The target was a DinB family protein from a Rhodothermaceae bacterium: MKQAFALFLIATVVALPASAQEHDNSAYLTAFSGDFDGASEKLHSLGEAIPEDLFDWRPAEGIRSVLEVLDHVSDANFGIAAALGHASDYGSNKSETKEAALERLMASQNHVRGLLETMGDADLGESIQLFGMQLNVYGALAIIGGHTHEHLGQMIAYARSNGVAPPWSGG

The starting design was a 73-residue minibinder: DFEEQVQALEELMQEVMQMYENGEITAEEVREALEQLRDIVEEIQEEDGAGSNPAAVQIFIFSLDFFEDLIQQ

Folding the sequences together gives this model.
């Protein structure tokens, strides 16, 4: 009787661990998506607030202009998504106008959102190669998020340097 | 072929960054070289037409921009 209970308990434990080992990324993706969305919406709205005649402005020779920073963020969103197996059909050509840069930025941000929708049960610990670096999917997502915040901060400084207040600010 | 051309461009990009790390070229010279590499990959993509690999181009362009970020900070 006691040996029969022990065997039953062992079988139950084996069944539970197998079911519990499935990937469920919902908590992580909720946090990442919220943070990415917030920074991305700020960046796009800030780009809209900057007058077109300032899109060629740069703080110094050899430093990216307003236009070039927005394209650079778009390149990173598309390129990292492509490295994760989610390439875009959107063109890779540099933007020549404020309208083109903002349209491309929005497309790139939506492309990352679409990638995130595929990841609810993916193995985020899966190894990837990104530019000769050995990363995992968590690492690639960290770069997407960090890069967006890095250049949002840069664009806030650019805007403020030209007397443009961010739309979400008090002035 | 297209993939071999992109791989050759990746090797050139790595050489440019090594020269920078060794102090052989300036940050301005790196930016000019990386911009030329971007123009070349876009030209190669246009010449291959519908048969091009957009993933390889998107990854390569990000790699150029990633290195440019390292030298601007």
């Amino acid at each position: 009787m006691k040996q029969a209970f022990a065997l039953f308990l062992i079988a139950t434990v084996v069944a539970l661990p197998a079911s519990a080992q499935e990937h469920d990324n919902s908590a992580y993706l909720t946090a990442f998506s919220g943070d990415f969305d917030g920074a991305s919406e700020k960046l796009h709205s800030l780009g809209e607030a900057i007058p077109e005649d300032l899109f060629d402005w740069r703080p110094a020779e050899g430093i990216r202009s307003v236009l070039e920073v927005l394209d650079h963020v778009s390149d990173a969103n598309f390129g990292i998504a492509a490295a994760l197996g989610h390439a875009s059909d959107y063109g890779s050509n540099k933007s020549e106008t404020k309208e083109a840069a903002l349209e491309r930025l929005m497309a790139s941000q939506n492309h990352v959102r679409g990638l995130l929708e595929t990841m609810g049960d993916a193995d985020l610990g899966e190894s990837i190669q990104l530019f000769g670096m050995q990363l995992n999917v968590y690492g690639a997502l960290a770069i997407i998020g960090g890069h967006t915040h890095e250049h949002l901060g840069q664009m806030i400084a650019y805007a403020r340097s030209n007397g443009v207040a961010p739309p979400w600010s008090g002035g | 072929d297209f993939e071999e051309q992109v791989q050759a461009l990746e090797e050139l990009m790595q050489e440019v960054m090594q020269m920078y790390e060794n102090g052989e070229i300036t940050a301005e010279e790196v930016r000019e070289a990386l911009e030329q590499l971007r123009d070349i990959v876009e030209e190669i993509q246009e010449e291959d037409g519908a048969g091009s690999n957009p993933a390889a181009v998107q990854i390569f362009i990000f790699s150029l921009d990633f290195f440019e970020d390292l030298i601007q900070q």

The binder's third helix lay across a helical patch of the target running from H72 to A83, flanked by loops carrying R64, S88 to K94, and F131. Its second helix added salt bridges, from E35 to target K94 and from R38 to target D75. All structures and binding outcomes described here were computed, not measured.

The first variant replaced Q with E at position 58, F with Y at 62, F with K at 67 and Q with R at 73. The predicted outcome was a large loss, and no reliable complex emerged. In the starting design, Q58 had hydrogen-bonded to the backbone of target S88, F62 had rested against target A76, I80 and L130, and Q73 had bonded to target E150. No single replacement could be blamed.

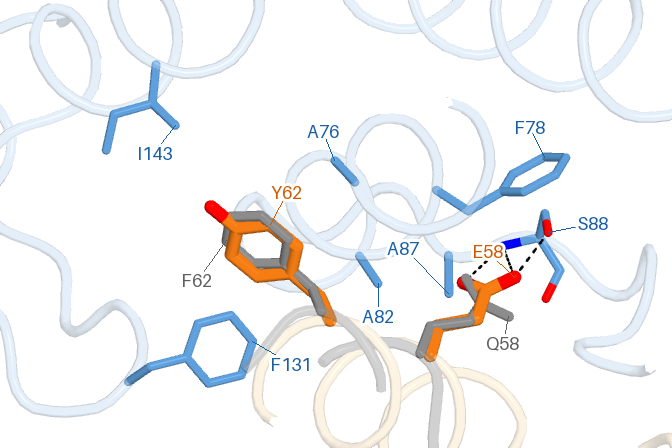
Q to E at 58 and F to Y at 62 near target F78, A82, S88 and F131, with old side chains gray, new ones orange and target residues blue. In every panel, a dashed line is a polar contact in that particular model; the text follows the consensus of the predictions, so the two can differ.

With Q to L at position 58 alone, predicted binding was weaker than for the incumbent, still the starting design. The binder's placement became uncertain. Glutamine had lain against target F78, A82 and S88 while bonding to the S88 backbone. Leucine cannot make that side-chain bond, which may explain the loss.

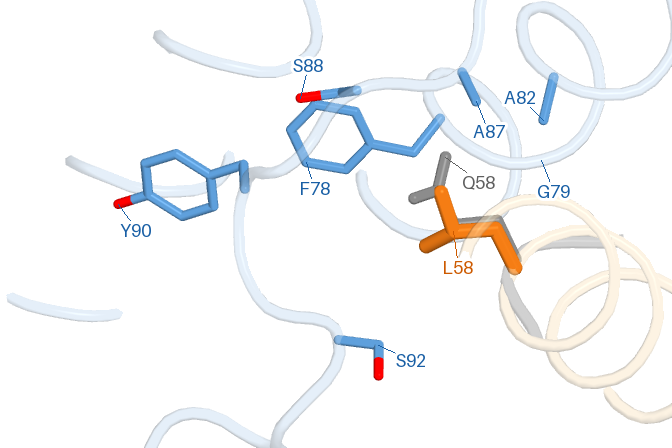
Q to L at 58 among target F78, A82 and S88.

D to G at position 65 gave a far better predicted binder, which became the incumbent. The aspartate had hydrogen-bonded to target H72 but also pressed against the like-charged target D75. Glycine kept only a backbone hydrogen bond to target R64. Relief from repulsion, and perhaps from crowding, probably outweighed the lost bond.

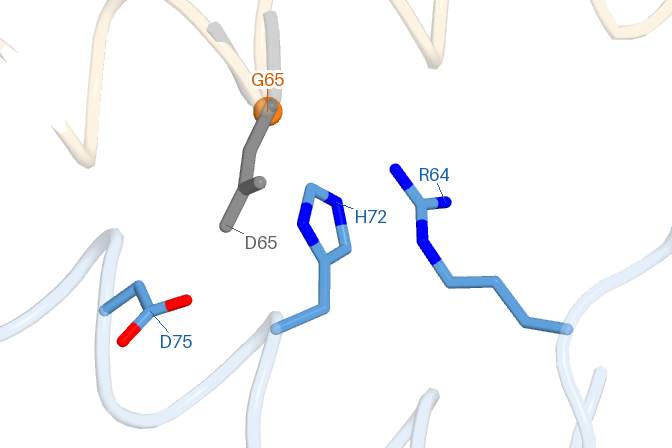
D to G at 65 beside target R64, H72 and D75.

After S to E at position 63, the design was expected to bind about as strongly as the incumbent, which stayed. Serine had touched target F131, while glutamate also reached L130 and bonded to the F131 backbone. New contacts elsewhere came at the expense of the second helix's salt bridges, possibly an even trade.

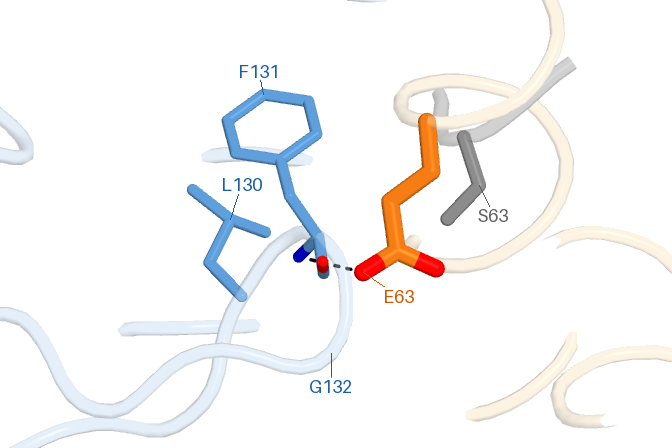
S to E at 63 beside target L130, F131 and G132.

The next variant combined Q to E at position 36, I to W at 61, F to A at 62 and F to Y at 66. Predicted engagement improved, and all four were carried forward. W61 kept isoleucine's contact with target D75 and extended to N93. A62 gave up target A76, I80 and L130 but retained G79 and F131. Y66 lay on target F131 and M133 as phenylalanine had, and position 36 remained off the interface.

Elsewhere, binder Q14 settled against target F131 and G132, and binder N53 bonded to the target's Y90 backbone, while the second helix lost its salt bridges. A smaller side chain at 62 beside a larger one at 61 may have reseated the helix, but this variant could not apportion the credit.

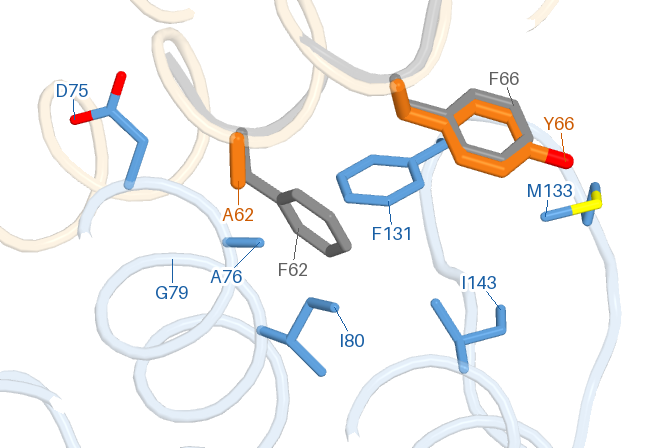
F to A at 62 and F to Y at 66 near target G79, I80, F131 and M133.

For E to K at position 10, Q to H at 45, Q to R at 58 and S to N at 63 together, computed binding fell far below the incumbent's. No dependable arrangement was found. E10 and Q45 had only grazed the target, and S63 had leaned on target F131. Given the leucine result, losing Q58 was a plausible cause, though it was not isolated.

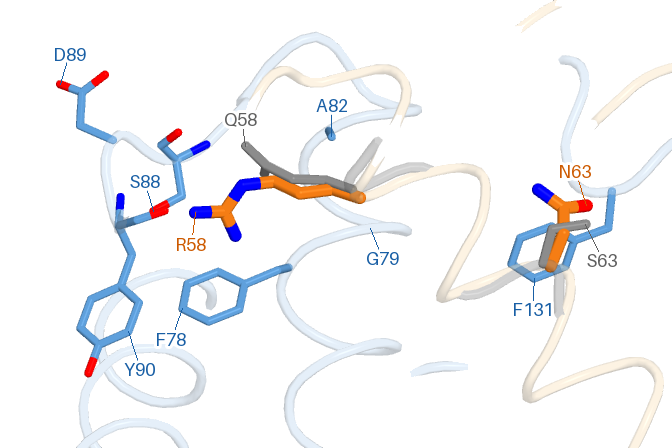
Q to R at 58 and S to N at 63, overlaid on the earlier design's pose, near target A82, S88 and F131.

Q to H at position 14, G to F at 65, F to Y at 67 and E to D at 68 made a far worse predicted binder. H14 and D68 preserved their predecessors' contacts, and Y67 added a bond to the target's F131 backbone. F65 refilled the space against target H72 and D75, while binder D69 lost its bond to target H147 and binder N53 its bond to target N93. Crowding at 65 would fit the earlier glycine result, although the other replacements could have contributed.

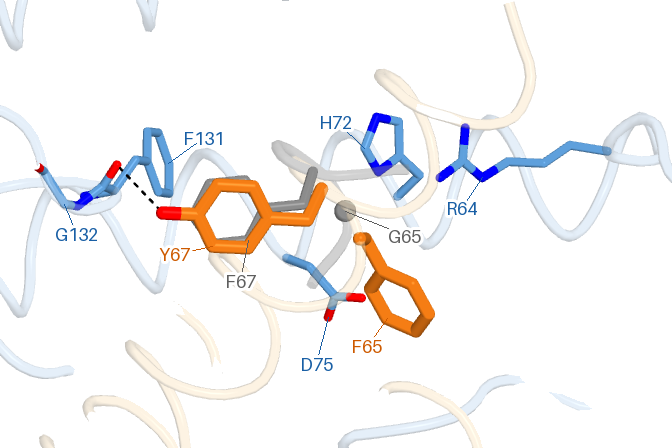
G to F at 65 and F to Y at 67 near target R64, H72, D75 and F131.

With W to V at position 61, the design was modelled to bind less strongly than the incumbent. Valine still touched target D75 but fell short of N93, and the contacts of binder Q14 and the bond from binder N53 to target Y90 disappeared. The second helix's salt bridges returned without rescuing it, suggesting that the arrangement supported by tryptophan mattered more.

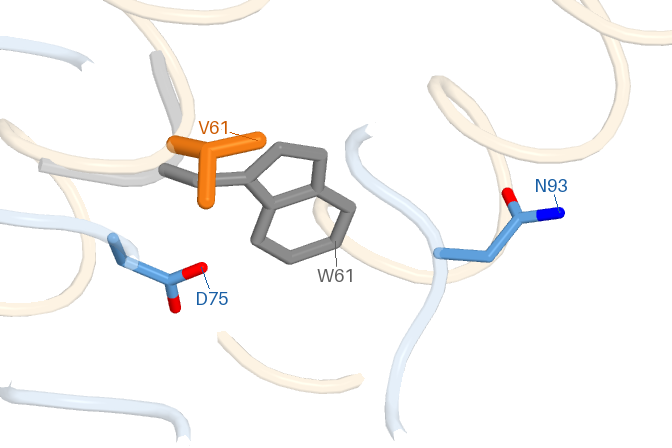
W to V at 61 beside target D75 and N93.

The predicted outcome of Q to V at position 14, Q to P at 58, W to V at 61 and E to D at 68 was a loss. V14 left the interface, P58 only brushed the target and lacked the bond to S88, and binder N53 let go of the target's Y90 to N93 loop. D68 kept the salt bridge to target R64. Since valine at 61 had been unfavorable alone, the other replacements were hard to judge.

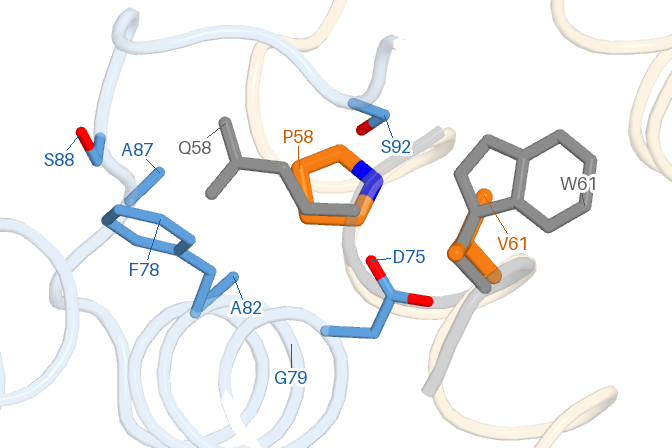
Q to P at 58 and W to V at 61 near target D75, F78, A82 and S88.

For V to L at position 41, predicted binding was level with the incumbent, which was retained. Neither side chain made steady contact with the target. Binder Q14 slipped off target F131 and binder N53 off target G91, with no evident cost.

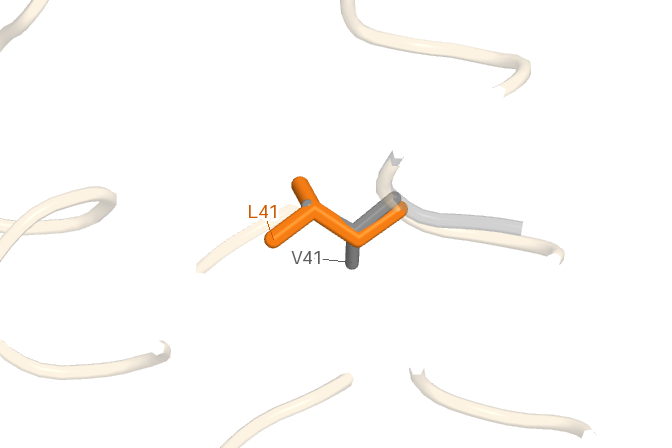
V to L at 41, with no target residue close enough to draw.

Q to L at position 72 gave about as good a predicted binder as the incumbent and was not kept. Glutamine had skimmed target R64, and leucine skimmed target G62 and I63. Such marginal contact probably left little to gain or lose.

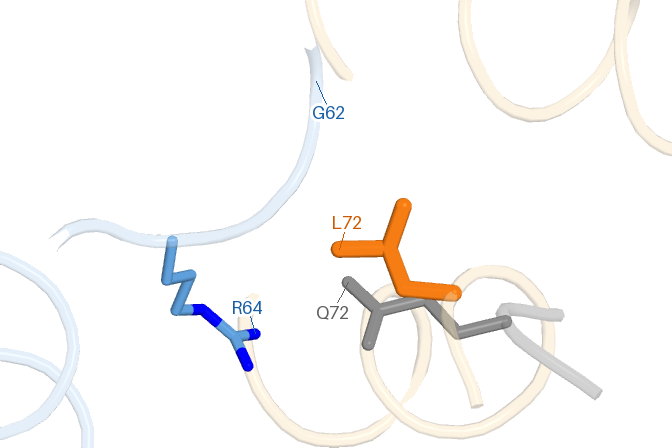
Q to L at 72 near target G62 and R64.

With A to P at position 55, the design was expected to bind about as strongly as the incumbent. Alanine had lightly touched target A82 and A87. Proline, often tolerated near the start of a helix, sat more firmly on A87, and binder Q45 gained a bond to target N93. These additions brought no clear benefit, so alanine stayed.

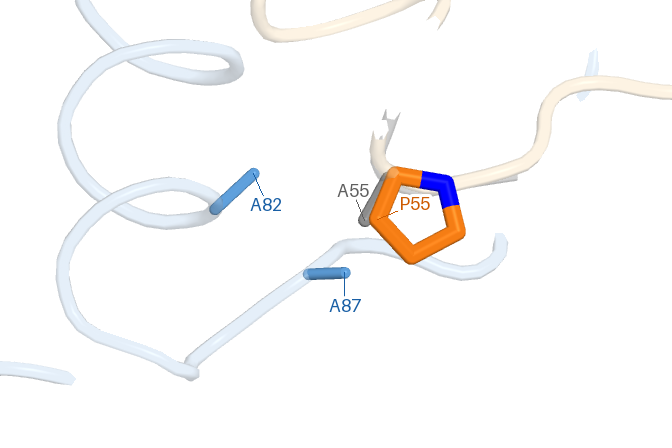
A to P at 55 beside target A82 and A87.

The computed outcome of E to Q at position 10, Q to V at 58, I to L at 59 and E to R at 68 was a large loss. Q10 made no steady contact. V58 touched target F78 but lost A82 and the S88 bond, and L59 kept only target A83. R68 bonded to the target's G62 backbone, but put a positive charge beside target R64 where a salt bridge had been. That repulsion and the missing glutamine at 58 were both likely contributors.

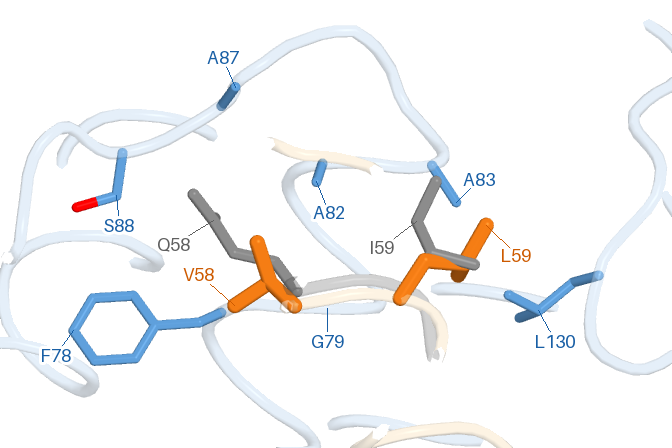
Q to V at 58 and I to L at 59 near target F78, A82, A83 and S88.

S to E at position 63 was tried again, now on the incumbent carrying W61, and predicted binding seemed unchanged. Glutamate again reached target L130 and the F131 backbone. Binder Q14 traded its packing for a bond to the target's G132 backbone, and binder Q73 bonded to the backbone of target G62 and R64. The added hydrogen bonds gave no clear advantage, and serine stayed.

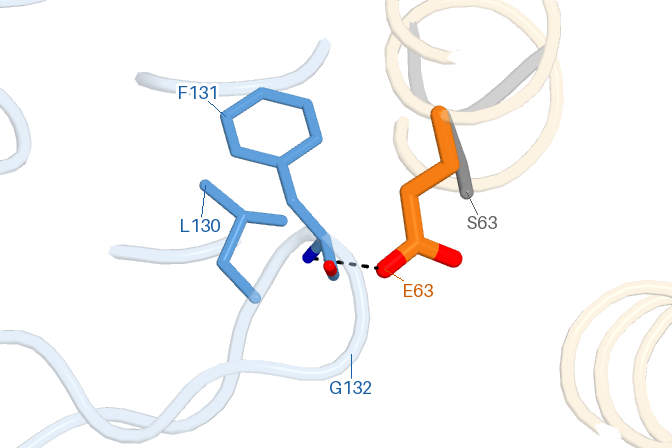
S to E at 63 with target L130, F131 and G132.

W to N at position 61 made a worse predicted binder than the incumbent. Like valine, asparagine touched target D75 but not N93, and binder N53 also lost its bond to N93. With a polar and a nonpolar replacement both falling short, tryptophan's size and reach seemed to be what counted.

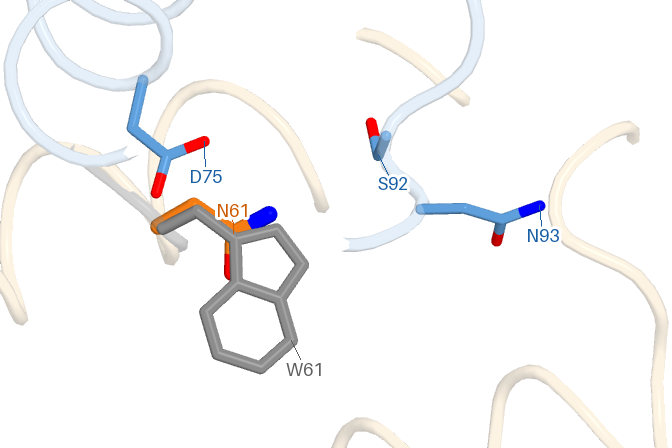
W to N at 61 near target D75, S92 and N93.

The best design overall carried E36, W61, A62, G65 and Y66. It had a confidently modelled interface and was predicted to bind far better than the start: DFEEQVQALEELMQEVMQMYENGEITAEEVREALEELRDIVEEIQEEDGAGSNPAAVQIFWASLGYFEDLIQQ

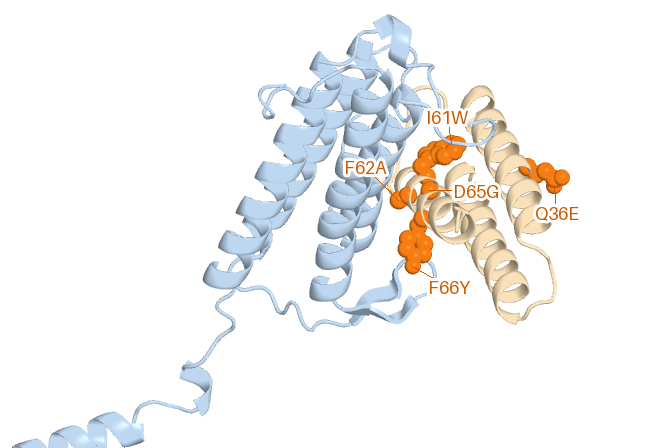
The final complex, with the target pale blue, the binder pale orange and side chains that differ from the start as orange spheres.

For this target, the predictions favored an interface carried by the binder's third helix. They favored glycine at 65, facing target H72 and D75, a large aromatic at 61 reaching target N93, and glutamine at 58 bonding to the target's S88 backbone. Every variant that replaced Q58 fared worse, though only leucine was tested alone.

Other features of the best model were not isolated. Binder I59 covered target A82 and A83, while a small A62, aromatic Y66 and F67, and Q14 gathered around target F131. Acidic binder residues at 68 and 69 paired with target R64, and D69 also bonded to target H72, H147 and H151.

The predictions argued against an acid at 65 and smaller side chains at 61, and less certainly against bulk at 65 or a positive charge at 68. The replacements tried at 41, 55, 63 and 72 made little difference, and the second helix's salt bridges appeared dispensable.